The target was a eukaryotic enolase, or a portion of it: MTIQKVHAREIVDSRGNPTVEVEITTDKGMFRSAVPSGASTGAHEACELRDDDKSRYCGKGCLQAVKNVNTIIAPGLIGKDELKQAELDKMMCDLDGTKNKSKLGANAILGCSMAISKAAAARRGIPLYKYIA

The starting design was a 66-residue minibinder: SRFQYILYLIEAARFFIRQKDDEEAEKILAAIERVERSGGVSDPYLKKAFDLAKKRLEDFLEERRQ

Computed backbone of the complex, before any changes:
């Protein structure tokens, strides 16, 4: 009845922009959330951690944020109760340690936070939109 | 998709309010208002969560200006 696995990957959205997808596994299944790209939405750019490697996606790649999930955030989430959203969000922000989430990336943290919410909704047996209401 | 983006905005609102992040909360509110101007939220259940997230952001930001 706890988080068993956390894995992030770089994916490409429908407009060709890279973003972070976080997958969380519990006894209820696998739950994936992708963080919207500010470039794809045109309106919102959180403090997204981008690689700045001009040879990949014009510098907009997010492999560093993916690595931060897989190597720093995921170990802290394994064994935790996905129902404890506020506690887990705080733990991830504390791991980052910055006001604007610039060390680990707001995209890394939000990707995990949203995947946690999906897993928790599934544990409660209700749709996500009801769980977060 | 638009549905997934609206879910993101709702989740981000909850997250940034909980973290007391005024700057990001303002950006999320602006994004919510842009959604309203561009057709709003068609799913009635999602709309309830969306409207509540907006109200919570407005209350949070008003309280922080005091």
């Amino acid at each position: 009845m706890t988080i068993q696995k956390v894995h992030a990957r770089e994916i490409v959205d429908s407009r060709g922009n890279p973003t972070v997808e976080v997958e969380i596994t519990t006894d209820k299944g696998m739950f994936r959330s992708a963080v919207p790209s500010g470039a794809s939405t045109g309106a919102h750019e959180a403090c997204e951690l981008r690689d700045d490697d001009k040879s990949r996606y014009c510098g907009k790649g997010c492999l560093q944020a993916v690595k931060n999930v897989n190597t720093i955030i995921a170990p802290g989430l394994i064994g935790k109760d996905e129902l404890k959203q506020a506690e887990l969000d705080k733990m991830m922000c504390d791991l980052d340690g910055t006001k604007n989430k610039s060390k680990l990336g707001a995209n890394a943290i939000l990707g995990c936070s949203m995947a946690i919410s999906k897993a928790a909704a599934a544990r409660r047996g209700i749709p996500l939109y009801k769980y977060i209401a | 998709s638009r549905f997934q983006y609206i879910l993101y905005l709702i989740e981000a609102a909850r997250f940034f309010i909980r973290q007391k992040d005024d700057e990001e909360a303002e950006k999320i509110l602006a994004a919510i208002e842009r959604v309203e101007r561009s057709g709003g939220v068609s799913d009635p259940y999602l709309k309830k969560a969306f409207d509540l997230a907006k109200k919570r952001l407005e209350d949070f930001l008003e309280e922080r200006r005091q």

The site was a largely helical enolase surface, with hydrophobic residues such as L110, M114, Y129 and I132 alongside polar ones such as D89 and S117, bordered by loops carrying P36, H44 and K101. The binder's first helix supplied most of the contacts, while its second reached enolase A43 and H44 and its third met enolase Y129 and A133. All structures here were computed, and every binding effect is a prediction, not a measurement.

Each design was built on the best so far, the incumbent, and compared with it. After Y8F+I28L, predicted binding was essentially unchanged. Removing the hydroxyl at binder position 8 cost a hydrogen bond to target H44, but the ring still lay against P36, H44 and M114. The new leucine met target H44 as the isoleucine had. The hydrogen bond looked dispensable, and the starting design remained the incumbent.

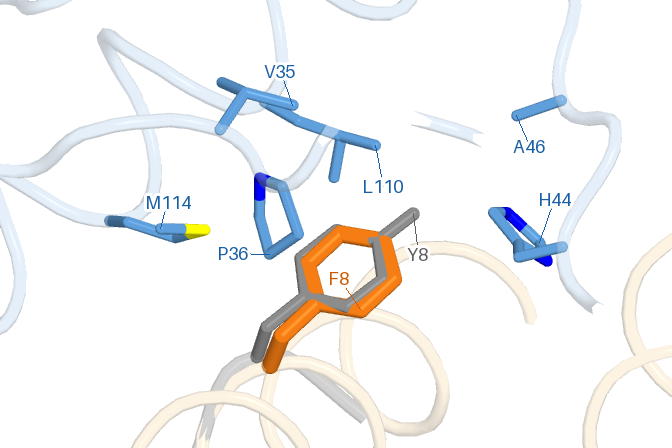
Y8F near target P36, H44 and M114, with the old side chain gray, the new one orange and target residues blue. Each close-up shows one of several predicted models, with close polar atoms joined by dashes; some don't hold up in repeat predictions, and the text doesn't count them.

Next came Q4E+F16W, predicted to enhance binding greatly. Binder F16 had rested on target L110 alone, whereas the larger tryptophan also reached K101 and A106. Neither glutamine nor glutamate at position 4 made a lasting contact, though binder D21 gained a salt bridge to target K99. The indole's broader coverage was the likelier explanation, but the edits were not tested separately. Both were carried forward.

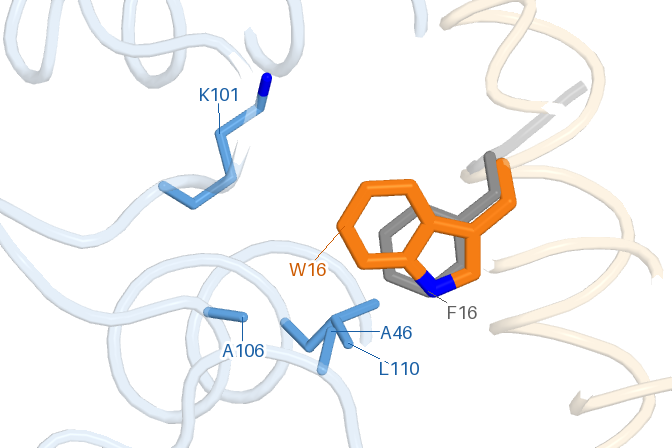
F16W beside target K101, A106 and L110.

The modeled effect of E11N+W16Y was about neutral. Asparagine kept the hydrogen bond to target S117 and the contact with M114 but let go of I132, and tyrosine reached only target L110. Meanwhile binder Y8 picked up target L110 and binder F15 picked up target K101, which may have offset the losses. Neither edit was kept.

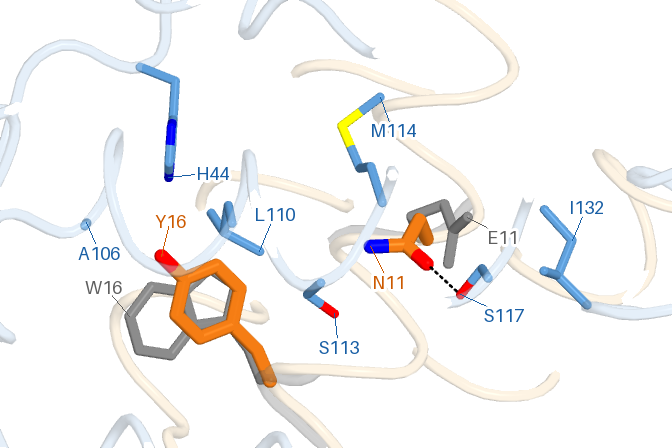
E11N+W16Y with target A106, L110, M114, S117 and I132.

The binder with R14Q+K27E was predicted to underperform the incumbent. Glutamine preserved the arginine's hydrogen bond to the backbone of target I132 but no longer nestled against that residue. E27 settled onto target H44, which the lysine had only grazed, while binder D21 lost its salt bridge to target K99. Arginine's long carbon stem can cover a hydrophobic neighbor, so shortening it may have been part of the cost.

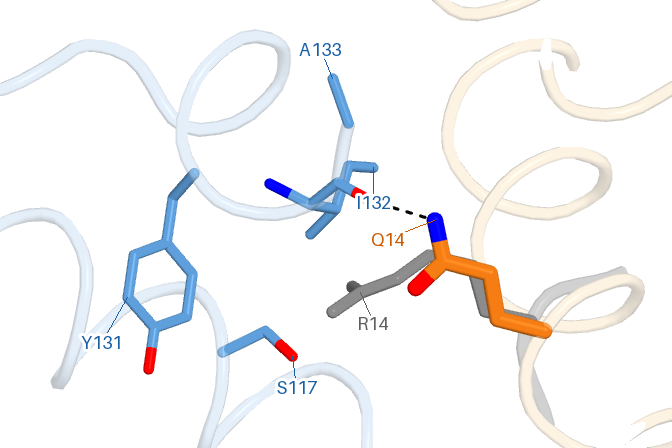
R14Q near target Y131, I132 and A133.

Predicted binding improved after Y45H+L52N. On the binder's third helix, histidine took over the tyrosine's contact with target Y129, and asparagine only skimmed target A133, where leucine had sat snugly. Binder L7 also gained contact with target Y129. Smaller, more polar residues may have let this end of the interface settle, though the contacts offered no clear explanation. This design became the incumbent.

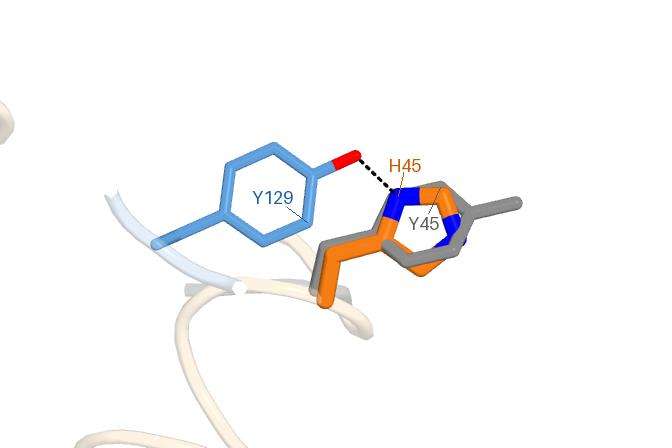
Y45H next to target Y129.

For R14F+D21Y, the prediction was reduced binding. The tyrosine in the binder's loop leaned on target K99 and N100, where aspartate had by now only brushed K99. Phenylalanine, however, scarcely reached target I132, the arginine's partner. Binder E11 also lost target I132, and binder A49 lost target A133. Loosening this patch plausibly outweighed the gains at the loop.

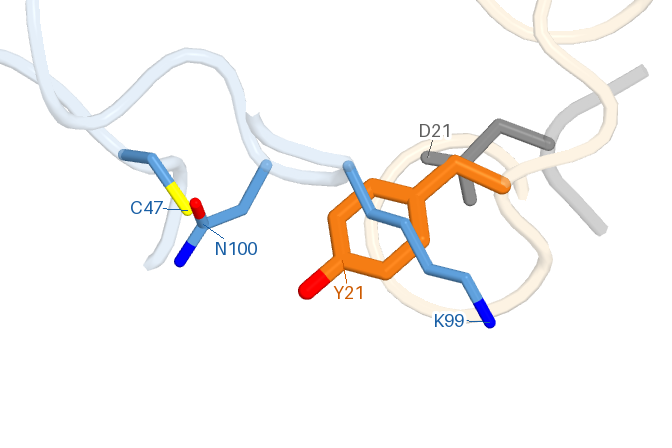
D21Y beside target K99 and N100.

E24L+H45I was computed to be strongly unfavorable for binding. Binder E24 had hovered near target H44 and A46, and the leucine instead met C47. Isoleucine kept the histidine's contact with target Y129 and added K130, while binder E11 lost target M114. These contacts did not explain so large a drop. One possibility was that a branched side chain suited the ring of target Y129 less well than a flat one.

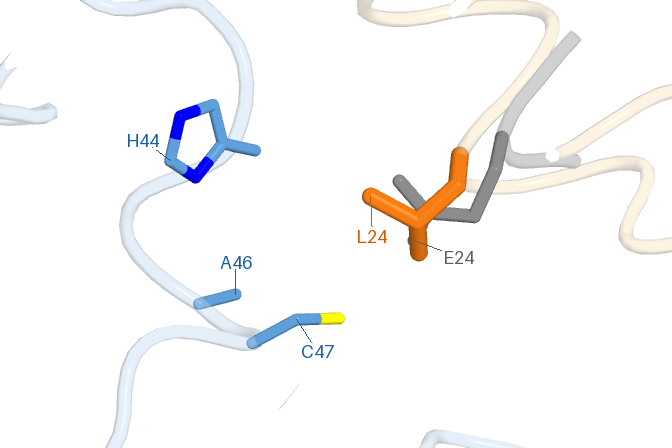
E24L among target H44, A46 and C47.

The binder with Y8F+E11N roughly matched the incumbent in predicted binding. The ring at position 8 stayed on target P36 and exchanged M114 for V35 and L110. Asparagine hydrogen-bonded to target S113 as well as S117, but gave up the glutamate's contact with I132. Binder R18 also lost its salt bridge to target D89. Gains and losses seemed to cancel, and the incumbent stayed.

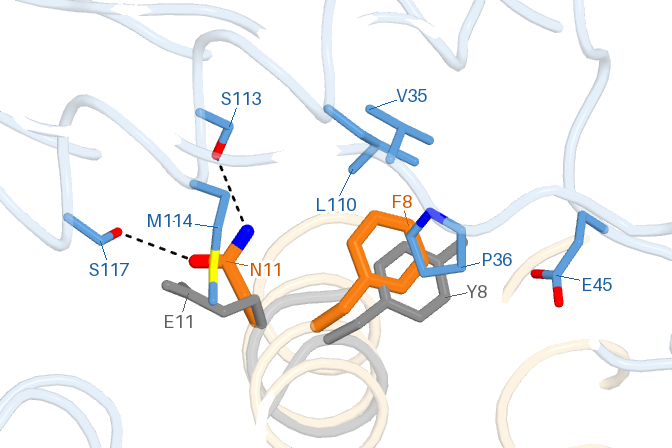
Y8F+E11N with target V35, P36, L110, S113 and S117.

Modeled binding fell after I10T+N52T. Threonine at binder position 10 still touched target I132, but offered less hydrophobic surface than isoleucine. At position 52, the faint contact with target A133 disappeared. Binder R14 regained its hydrogen bond to the backbone of target I132, apparently too little to compensate. Poorer cover for that target isoleucine was a reasonable suspect, although either edit could have contributed.

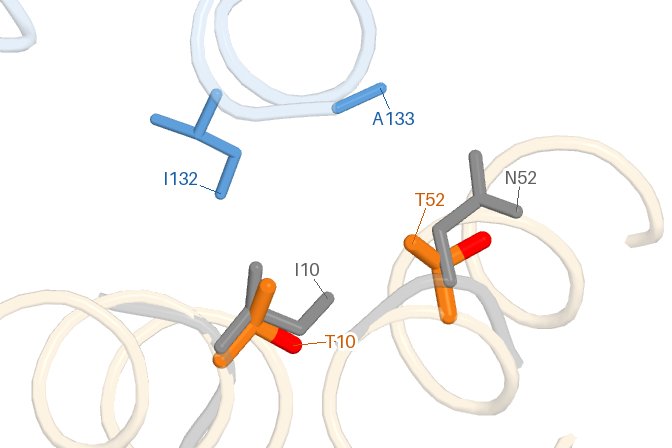
I10T+N52T near target I132 and A133.

Then came Y5F+R14Y, predicted to reduce binding. Phenylalanine at position 5 kept the tyrosine's contact with target P36 and added T41. At position 14, tyrosine made only glancing contact with target I132, much as phenylalanine had. Binder A49 again came away from target A133, and binder R18 left target A86. The repetition suggested that a rigid ring could not follow the flexible arginine's path.

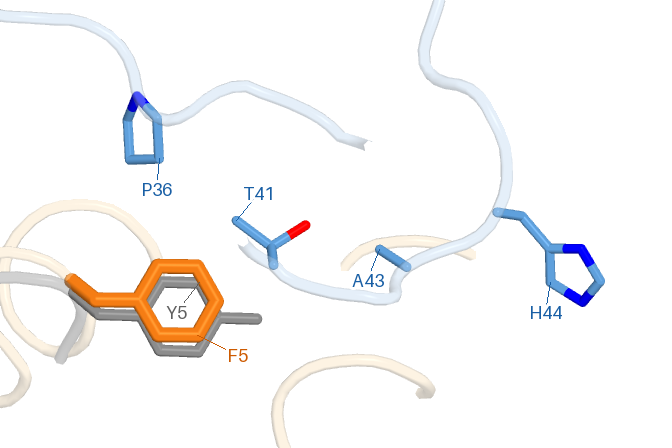
Y5F beside target P36 and T41.

The predicted effect of Y8F+E11Q was favorable. Phenylalanine again traded target M114 for V35 and L110 while staying on P36. Glutamine left target I132, retained the glutamate's contacts with M114 and S117, and added hydrogen bonds to both the side chain and backbone of S113.

This design differed from the neutral Y8F+E11N only at position 11, isolating glutamine's advantage over asparagine. Its extra methylene probably let the amide reach the target backbone without disturbing the salt bridge between binder R18 and target D89. Both edits joined the incumbent.

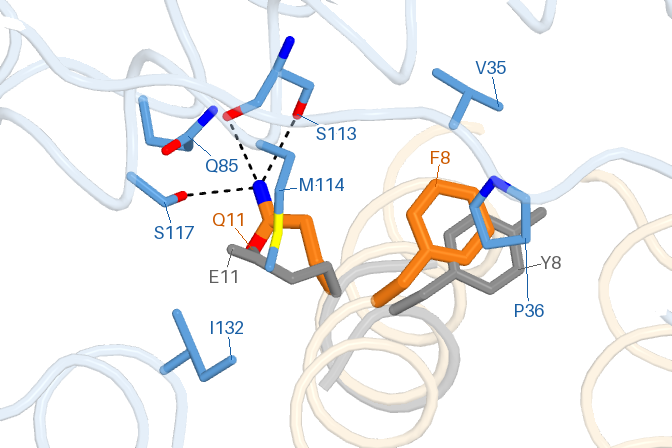
Y8F+E11Q with target V35, P36, S113, M114 and S117.

The binder with L7G+I10F was expected to fall far short of the new incumbent. Leucine had rested against target L128 and Y129, and glycine abandoned both, only brushing M114 and I132. Phenylalanine kept position 10 on target I132, but binder A49 and R56 lost their contacts with target A133. Glycine both removes hydrophobic bulk and tends to destabilize helices, making it the likelier culprit, though the larger ring may also have displaced the third helix.

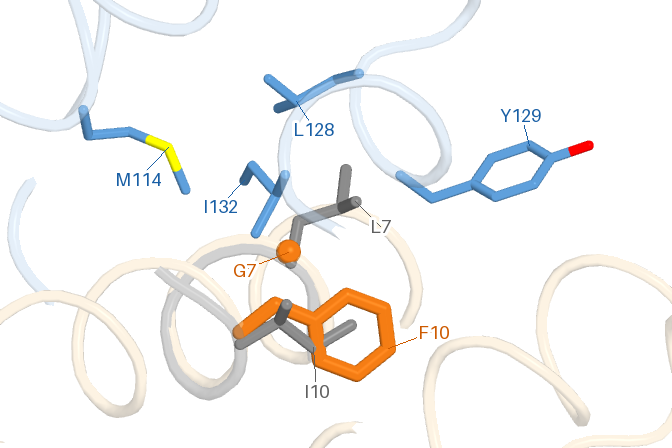
L7G+I10F near target M114, L128, Y129 and I132.

Computed binding weakened after F8L+D21N. Leucine held target V35 and P36 but touched M114 in place of L110, and binder W16 slipped off target L110 too. Asparagine, unlike the loosely placed aspartate, hydrogen-bonded to the backbone of target K99 and to N100. Although binder A12 moved onto target L110, a methyl group was probably a poor substitute for the departed rings.

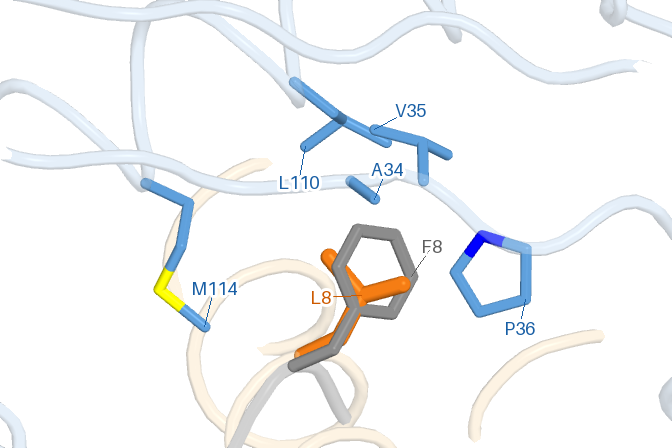
F8L among target V35, P36, L110 and M114.

With H45I+A49L, the predicted call was a sharp reduction in binding. Both binder positions kept their partners, target Y129 and A133 respectively, but the first helix's contacts shifted. Despite some gains, binder I10 lost target I132, binder F8 lost target V35, and binder E4 lost a salt bridge it had developed with target K118. A bulky leucine may have acted as a wedge, although H45I had also featured in an earlier steep decline.

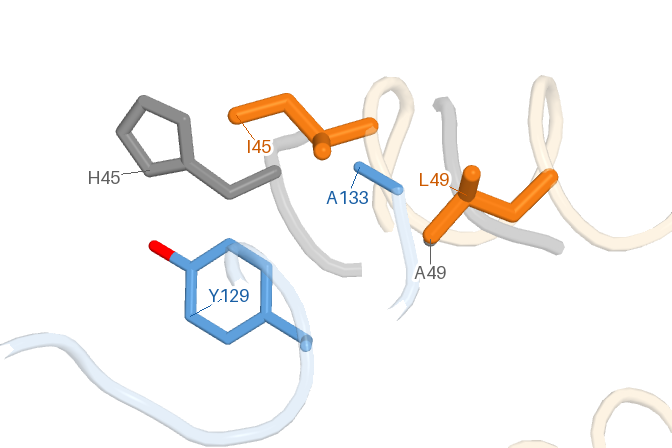
H45I+A49L beside target Y129 and A133.

F15Y+E24R was highly unfavorable for modeled binding. Tyrosine kept the phenylalanine's contacts with target D89, I109 and L110 but exchanged C93 for S113. Arginine hydrogen-bonded to the backbones of target A46 and N100, where glutamate had only grazed C47. Farther along, binder E4, L7 and F8 lost target K118, L128 and V35, respectively. Either a hydroxyl crowded into a mostly hydrophobic pocket or the arginine's new attachment could have shifted the first helix.

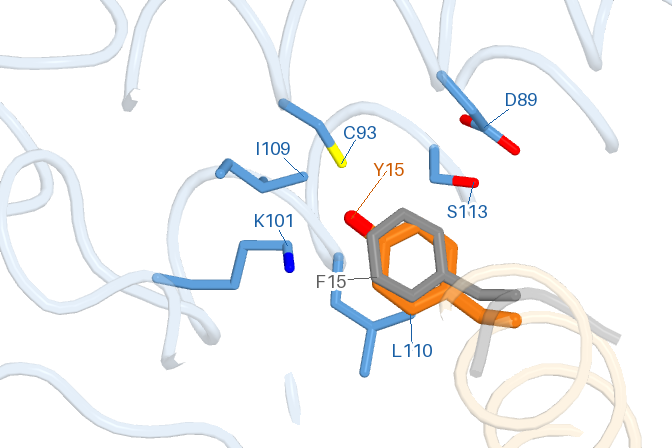
F15Y among target D89, C93, I109, L110 and S113.

The binder with R14E+L46F trailed the incumbent in predicted binding. Phenylalanine sat more fully against target Y129 than leucine had, but glutamate lost the arginine's hold on target I132 and found no replacement. Binder F8 also left target V35 and L110, and binder Q11 lost its hydrogen bond to the backbone of target S113. Once more, replacing R14 coincided with a decline, and the incumbent stood.

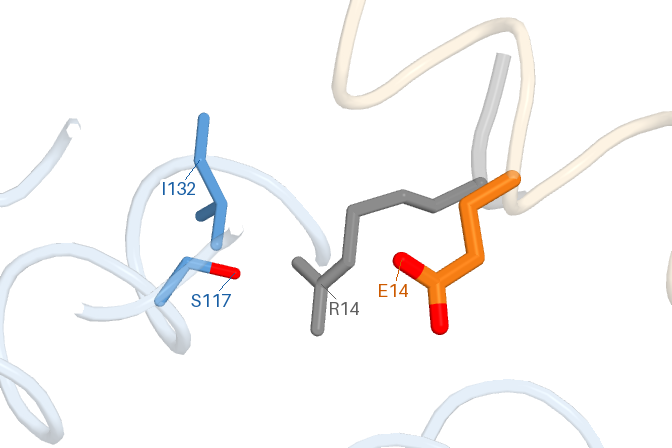
R14E near target S117 and I132.

The best design overall carried Q4E+Y8F+E11Q+F16W+Y45H+L52N, had a confidently modeled interface, and was predicted to bind far better than the start: SRFEYILFLIQAARFWIRQKDDEEAEKILAAIERVERSGGVSDPHLKKAFDNAKKRLEDFLEERRQ

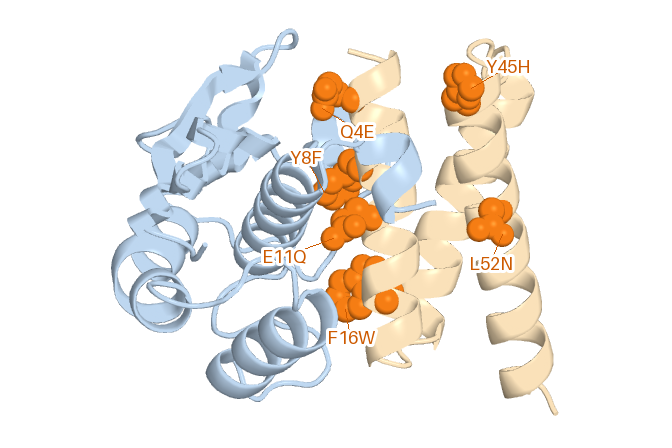
The final complex, with enolase pale blue, the binder pale orange and side chains that differ from the start as orange spheres.

Against this surface, the predictions favored a binder whose first helix carried the interface. They favored aromatic cover around target L110: binder F8 reaching toward target V35 and P36, binder F15 against target C93 and I109, and a broad binder W16 extending to target K101 and A106. At binder position 11, they preferred an amide long enough to hydrogen-bond with target S113, including its backbone, and S117. Binder L7, I10 and the long, flexible R14 covered target L128, Y129 and I132, while binder E4 and R18 formed flanking salt bridges to target K118 and D89. On the third helix, the favored arrangement was a flat H45 against target Y129 and a small A49 against target A133.

Since edits came in pairs, the warnings are inferences. The predictions disfavored designs that replaced R14 or put glycine at 7, leucine at 8, threonine at 10, tyrosine at 15, isoleucine at 45 or extra bulk at 49. Added contacts from binder positions 21, 24 and 27 to the target's loops never came with a predicted gain when those positions were edited, so the safer course appeared to be preserving the first helix's fit.